Mutations in a minibinder against a bacterial peptidase M15B domain

A helical tyrosine, met by side chains from two binder helices, was the most distinctive residue of the site on this bacterial peptidase M15B domain-containing protein. All structures and changes in binding described here were predicted by computation, and none was measured.

Target sequence: MAAVVNKRRPNVPIDQVPPDLVGVGSQLMRREAAAAMSRFINAGAAAGVPITTVSGYRSYSTQYNLYYSYVASYGQAYADTISARPGFSEHQTGLAMDIGNPSGACGLQTCFANTSAGAYAAANAWRYGFIVRYTNGYTAITGYSYEPWHLRYVGLTIAADMHNRGFHTLEQYFGMPAAPGY

Starting binder, 67 residues: DVEAHKPYFNSMNSDQRIDEAIKILRTIAKLKRQKKKSSDGKLRKKLQKEISYLDEVFDKYVLGYMK

A model of the two together, with the target as the first chain:
């Protein structure tokens, strides 16, 4: 659960498929992460904060087609700012989930942080083994803009330790080089 | 009308949205290639109108699902 995928650390093998993908909502995650996501969503619902699953596991081939469709439309420089190259997406690990609201408000936009679901996730996701992977102000380290919707499962121990010690990136937590670009 | 796409996209699951995003992106790329090859000012203007329309549909209903 401690795998670090970023613009300089691809999935290995590059086309890997997690062996234990299971359903959570209409999405797929690795079994352990899916169970944790279900507990997180149930806790949100109990607190009066409904949370939806928007995008979980994405295969190498889907990322390939998506990325190169961006390249064809807008060029590679632009594509690299908005989409991972095939093999370099955290969604391919089965440990990532883009979350949302039932209404779709601020879906996959930074204003999601100001919705009840986004605020609840920022305050509580760590209790369920998740981090906000691409935090505000850390693009020079992670290579991605702020994504308050993108939760990464790292397990209870790592998530709590990062929270309690004030680490904002996996790269810094594990002492790995920054990955601002490919 | 760009707003006419809202019910269409709202009815889709994540996999359907990704597939539709790929189709829209490929269409934009095709129209840009056609415009680049054309010297007919009337055709270039028509193609640019289509490109601008699809760019707007993409920004409103697609881009947020593909970051």
């Amino acid at each position: 659960m401690a795998a670090v995928v970023n613009k300089r650390r691809p999935n290995v093998p590059i086309d890997q498929v997690p062996p234990d993908l299971v359903g959570v909502g209409s999405q797929l995650m690795r079994r352990e992460a899916a169970a944790a996501m279900s507990r997180f969503i149930n806790a949100g619902a109990a607190a009066g904060v409904p949370i939806t699953t928007v995008s979980g596991y994405r295969s190498y081939s889907t990322q390939y087609n998506l990325y190169y469709s961006y390249v064809a439309s807008y060029g590679q420089a632009y594509a690299d700012t908005i989409s991972a190259r095939p093999g370099f997406s955290e969604h391919q690990t089965g440990l990532a989930m883009d979350i949302g609201n039932p209404s779709g408000a601020c879906g996959l936009q930074t204003c999601f942080a100001n919705t009840s679901a986004g605020a609840y996730a920022a305050a509580n996701a760590w209790r369920y083994g998740f981090i906000v992977r691409y935090t505000n102000g850390y693009t020079a380290i992670t290579g991605y803009s702020y994504e308050p919707w993108h939760l990464r499962y790292v397990g209870l121990t790592i998530a709590a330790d990062m929270h309690n010690r004030g680490f904002h990136t996996l790269e810094q937590y594990f002492g790995m080089p920054a990955a601002p670009g490919y | 009308d760009v707003e006419a796409h809202k019910p269409y996209f709202n009815s889709m699951n994540s996999d359907q949205r990704i597939d539709e995003a790929i189709k829209i992106l490929r269409t934009i790329a095709k129209l840009k290639r056609q415009k680049k090859k054309s010297s007919d000012g009337k055709l270039r203007k028509k193609l640019q109108k289509e490109i601008s329309y699809l760019d707007e549909v993409f920004d409103k209903y697609v881009l947020g699902y593909m970051k």

That tyrosine, target Tyr70, was contacted by binder Leu25 on helix 2 and by Phe58 and Met66 on helix 3. Each candidate was built on and compared with the baseline, the best design up to that point.

R17Q, on helix 2, was expected to leave affinity essentially unchanged. Binder Arg17 had no stable target contact, and the neutral glutamine only grazed target Val54. The starting design remained the baseline.

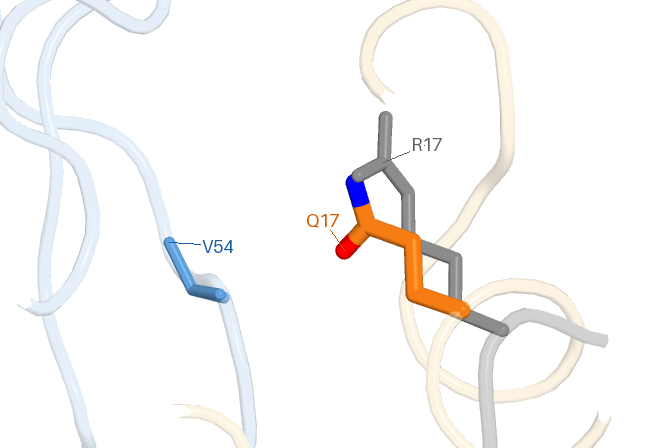
R17Q near target Val54, with the old side chain in gray, the new one in orange and target residues in blue. Throughout, dashed lines are the polar contacts of just the one model drawn; the text counts only contacts that most of the models share.

I22Q was expected to reduce affinity sharply. Binder Ile22, on helix 2, had packed against target Asn65 and Leu66, whereas the mutant could not be placed with confidence. A polar amide probably made a poor substitute for a branched hydrocarbon against the leucine.

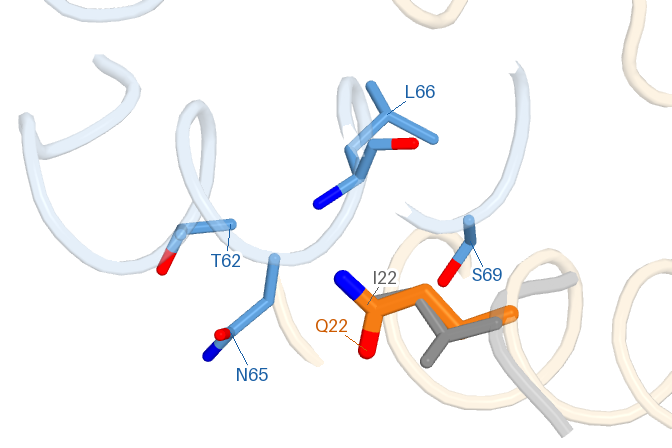
I22Q with target Thr62, Asn65, Leu66 and Ser69.

The K23Y/D55S candidate was expected to be a weaker binder. Binder Lys23, on helix 2, had no lasting contact, while Asp55, on helix 3, had hydrogen-bonded to target Tyr74. No reliable pose emerged, and the loss could not be assigned to either mutation.

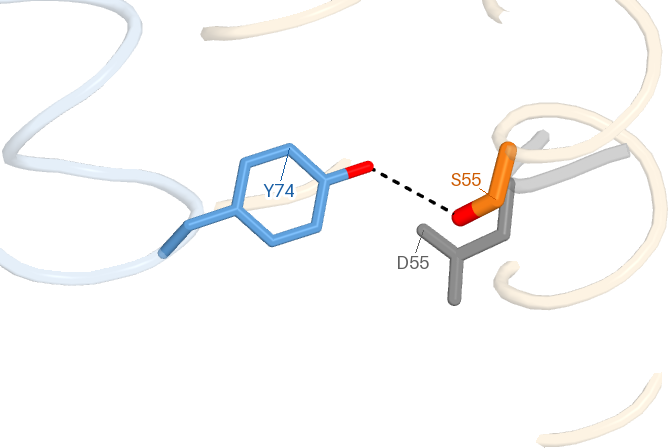
D55S beside target Tyr74.

D55S/V62L, both on helix 3, was expected to enhance affinity greatly and became the baseline. Binder Ser55 kept the hydrogen bond to target Tyr74 without a negative charge, and position 62 stayed off the target as either valine or leucine. On helix 2, Ile18 gained packing against target Leu66, Arg26 a hydrogen bond to target Ser69, and the Ala29 backbone one to target Ser73. The pair may have seated the helices better, but since D55S also occurred in the preceding candidate, the serine alone could not be credited.

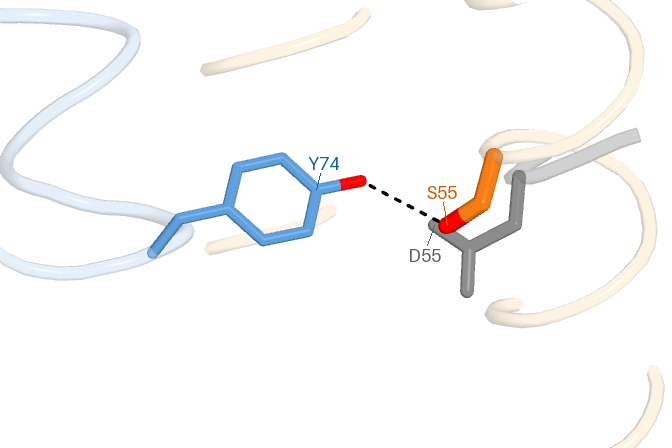
D55S with target Tyr74.

L25W/F58P was expected to be a much weaker binder. Binder Leu25 had lain against target Ser69, Tyr70 and Tyr74, with a backbone hydrogen bond to Ser73, and Phe58 had rested on target Tyr70. The mutant's position was uncertain. Tryptophan may have crowded the site, or proline may have disrupted helix 3 while removing an aromatic contact.

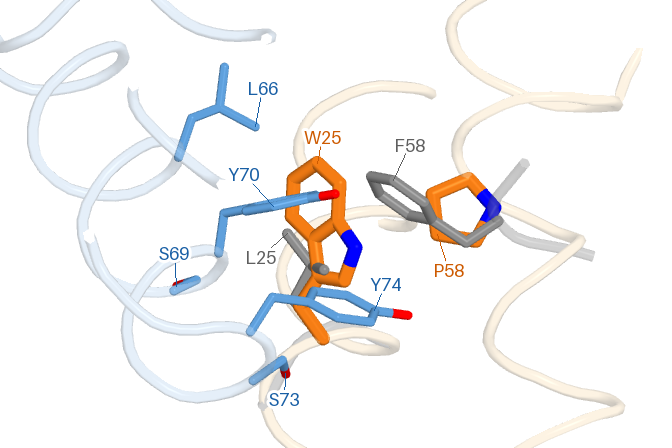
L25W/F58P laid onto the earlier design's pose, with target Leu66, Ser69, Tyr70, Ser73 and Tyr74.

A large drop in affinity was expected for S14Q/I22L/I28N/M66R. On helix 2, Ser14 had brushed target Gln27, Val54 and Ser55, Ile22 had met target Asn65 and Leu66, and Ile28 had rested on target Ser73. Binder Met66 had packed against target Leu66, Tyr70, Ile82 and Ser83. No dependable pose resulted. A charged arginine in that largely nonpolar pocket was one plausible cause among the four mutations.

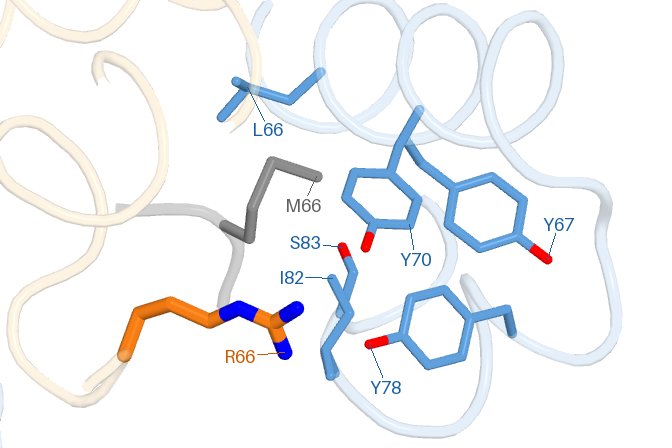
M66R laid onto the earlier design's pose, among target Leu66, Tyr67, Tyr70, Tyr78, Ile82 and Ser83.

I28V/M66I was expected to reduce affinity. Binder Val28 still met target Ser73, and Ile66 kept the methionine's packing partners and its backbone hydrogen bond to target Ser83. However, the backbone bonds from binder position 66 to target Gln63 and from binder Lys67 to target Ser89 disappeared. The stiffer, branched isoleucine may have shifted the binder's C-terminus, although the valine's share was unknown.

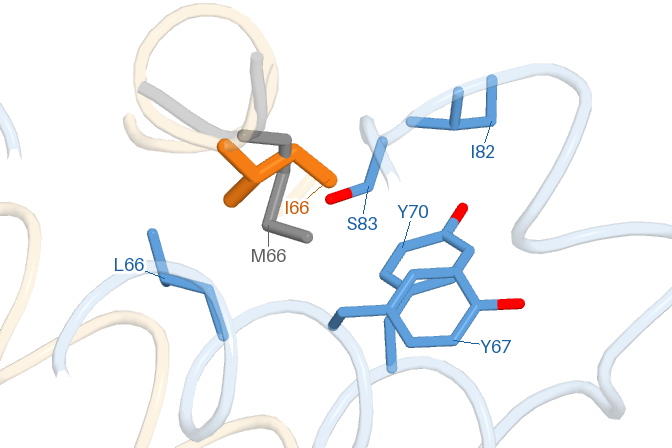
M66I among target Leu66, Tyr67, Tyr70, Ile82 and Ser83.

K23Y alone was expected to have little effect on affinity. Neither lysine nor tyrosine at this helix 2 position engaged the target, and the baseline was retained.

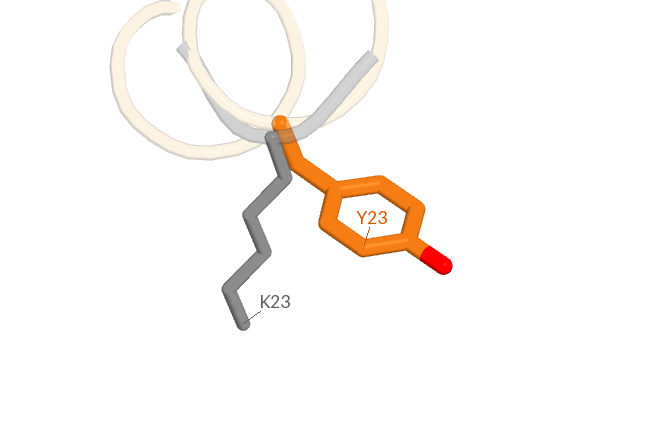
K23Y, with no target residue close enough to be drawn.

The Q34K candidate was expected to bind about as well as the baseline. The added positive charge, farther along helix 2, found no target partner, just as the glutamine had not.

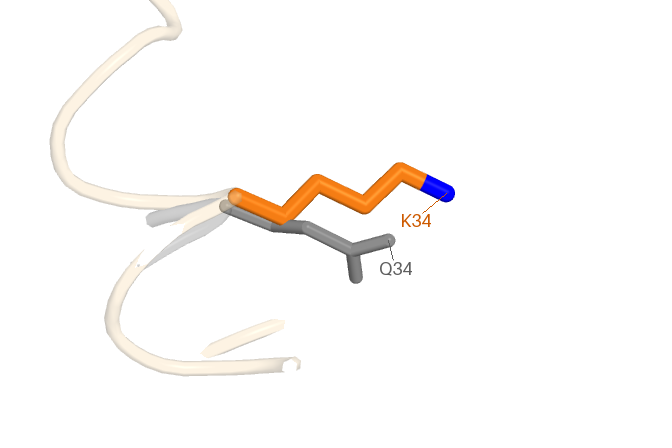
Q34K, with no target residue near enough to appear.

R17Q, now on the D55S/V62L background, was expected to enhance affinity and was carried forward. Neither side chain held a steady contact, but binder Met66 gained a backbone-to-backbone hydrogen bond with target Ala84. Any link to that distant bond was indirect, and the mutation's earlier neutrality suggested a dependence on background or variation between predictions.

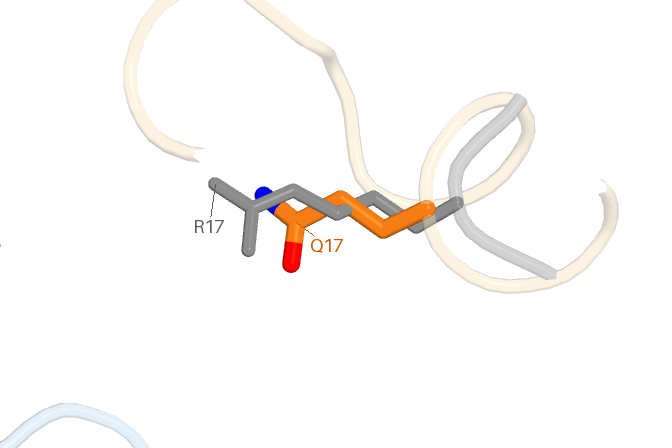
R17Q, with no target residue within drawing range.

H5E/Q34R was expected to leave affinity about the same and was not kept. Binder positions 5, on helix 1, and 34, on helix 2, lacked stable target contacts before and after, so the new charges apparently had little to act on.

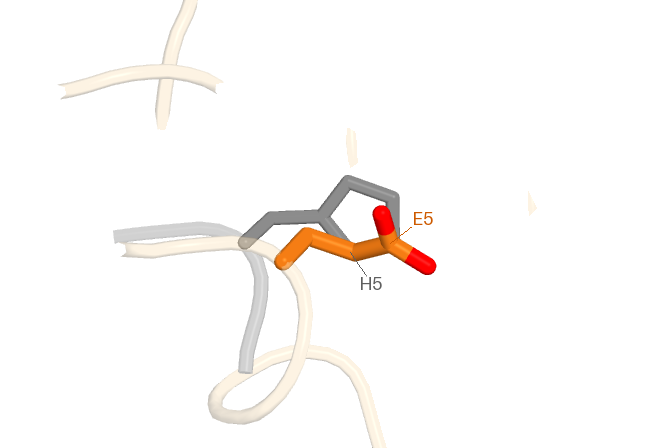
H5E, with no target residue close enough to be shown.

K60Y, on helix 3, was expected to give a much weaker binder. The backbone of binder Lys60 had hydrogen-bonded to target Gln109, which the tyrosine only skimmed, and the bond from binder Ala29 to target Ser73 was also lost. Because both were backbone bonds, the ring may have acted by shifting the helices.

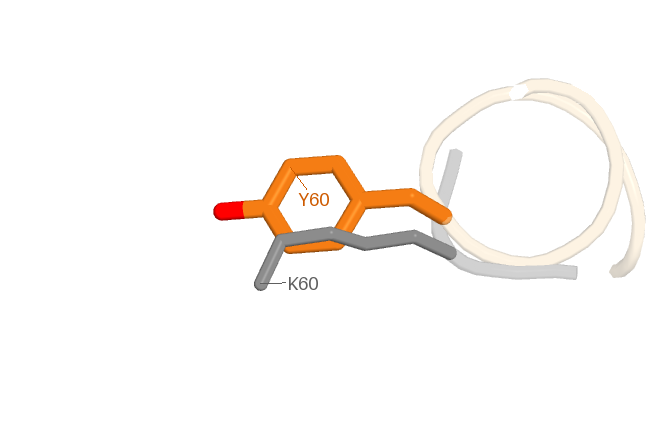
K60Y, with no target residue near enough to be drawn.

L25F/K67N was expected to reduce affinity substantially. Binder Lys67, the terminal residue, had formed salt bridges with target Asp98 and Glu147 and packed against Tyr144 and Glu147, despite the like charge of nearby target Arg58. The mutant had no trustworthy pose. Short, neutral asparagine could not supply those salt bridges, and phenylalanine may have fitted the Leu25 site poorly, but the effects were not separated.

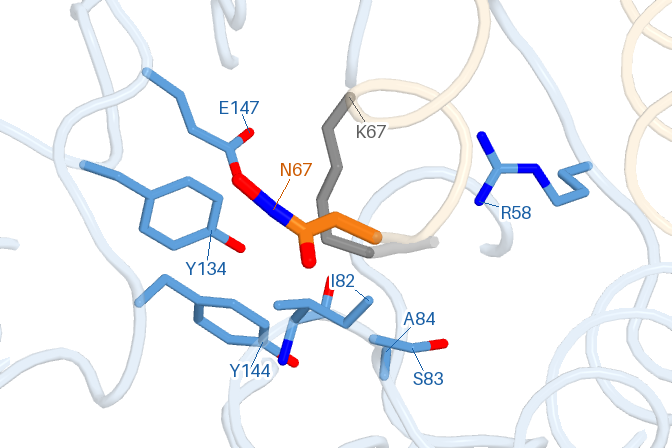
K67N with target Arg58, Ile82, Ser83, Ala84, Tyr134, Tyr144 and Glu147.

I22M/L25A/I28F/G64A was expected to be a far weaker binder. It altered three helix 2 residues that had packed along the target helix from Asn65 to Tyr74, and added a methyl group on helix 3 where Gly64 had grazed target Leu108. The complex could not be modelled confidently. Alanine would remove most of the Leu25 packing, though any of the four mutations could have contributed.

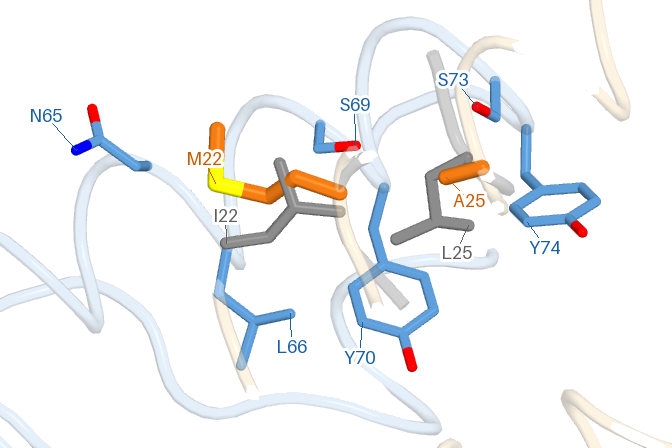
L25A/I22M with target Asn65, Leu66, Ser69, Tyr70, Ser73 and Tyr74.

K23Y, on the baseline containing Gln17, was expected to make no appreciable difference to affinity. Binder position 23 again made no steady contact with either side chain, and the mutation was set aside.

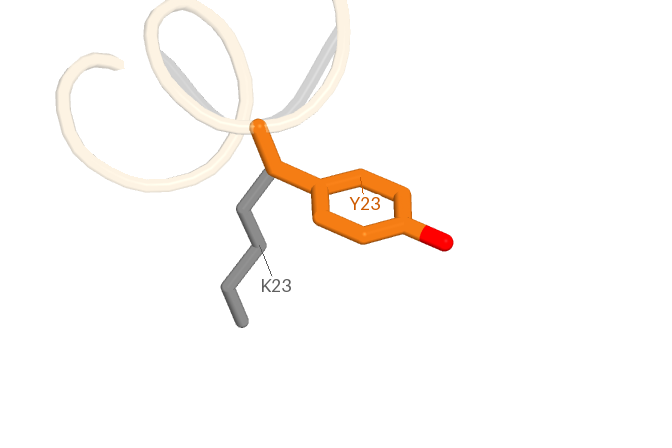
K23Y, with no target residue in drawing range.

I28L/Y65M was expected to be a weaker binder. Leucine moved the packing of binder position 28 from target Ser73 to Tyr74. On helix 3, methionine kept binder Tyr65's contact with target Leu108 and its backbone bond to target Arg58, but lost target Ser55, perhaps for want of a broad ring. Binder Ile18 also lost target Leu66, and binder Met66 its bond to target Ala84. Neither mutation was tested alone.

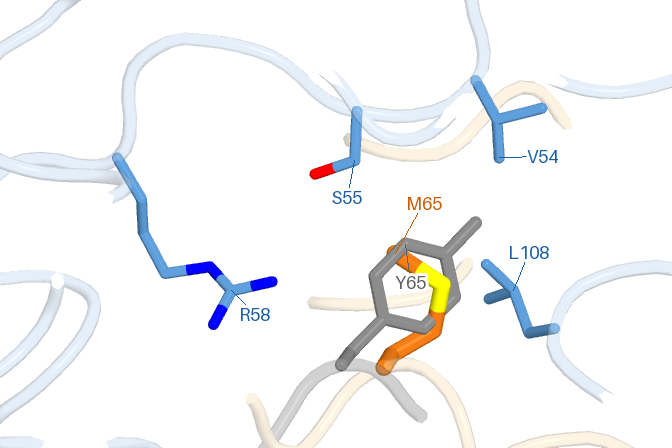
Y65M with target Val54, Ser55, Arg58 and Leu108.

D1S/H5E/K23Y/L63I was expected to enhance affinity and became the baseline. Binder position 1, at the N-terminus, and positions 5 and 23 remained without stable contacts. On helix 3, Leu63 had packed against target Tyr70 and Ile82, which isoleucine touched only lightly. The contacts did not explain the gain, and no single mutation could be credited.

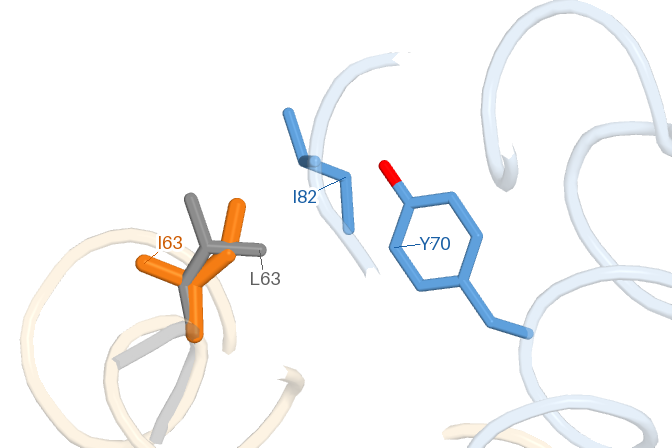
L63I beside target Tyr70 and Ile82.

This design, D1S/H5E/R17Q/K23Y/D55S/V62L/L63I, was the best overall. It had a confidently modelled interface and was expected to be a much stronger binder than the starting design.

Final binder: SVEAEKPYFNSMNSDQQIDEAIYILRTIAKLKRQKKKSSDGKLRKKLQKEISYLSEVFDKYLIGYMK

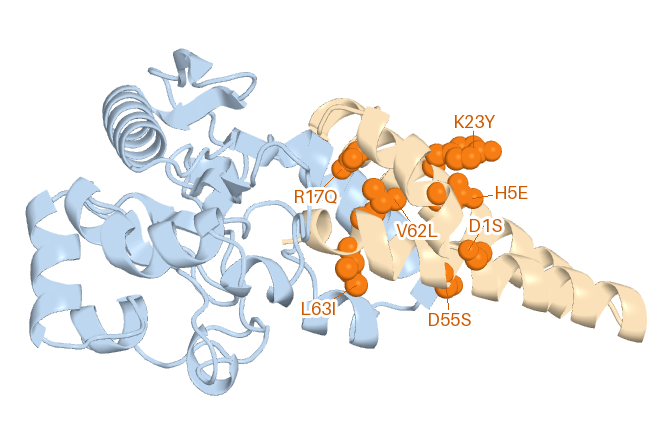
The final complex, with the target in pale blue, the binder in pale orange and side chains that differ from the start as orange spheres.

Overall, the predictions favored nonpolar binder side chains along the target helix bearing Leu66, Tyr70 and Tyr74: Ile18, Ile22, Leu25 and Ile28 from helix 2, and Phe58 from helix 3. Hydrogen bonds from binder Arg26 to target Ser69 and from binder Ser55 to target Tyr74 supplemented this packing. At the C-terminus, the favored design kept aromatic Tyr65 against target Ser55 and Leu108, flexible Met66 in the pocket of target Leu66, Tyr70 and Ile82, and positive Lys67 at target Asp98 and Glu147. Binder positions 5, 23 and 34 tolerated variation.

The predictions argued most directly against glutamine at binder position 22 and tyrosine at 60, each tested alone. Every candidate replacing Leu25, Ile28, Phe58, Tyr65, Met66 or Lys67 was also expected to bind more weakly, though always with other mutations present. The favored approach was to preserve these side chains and vary the positions around them.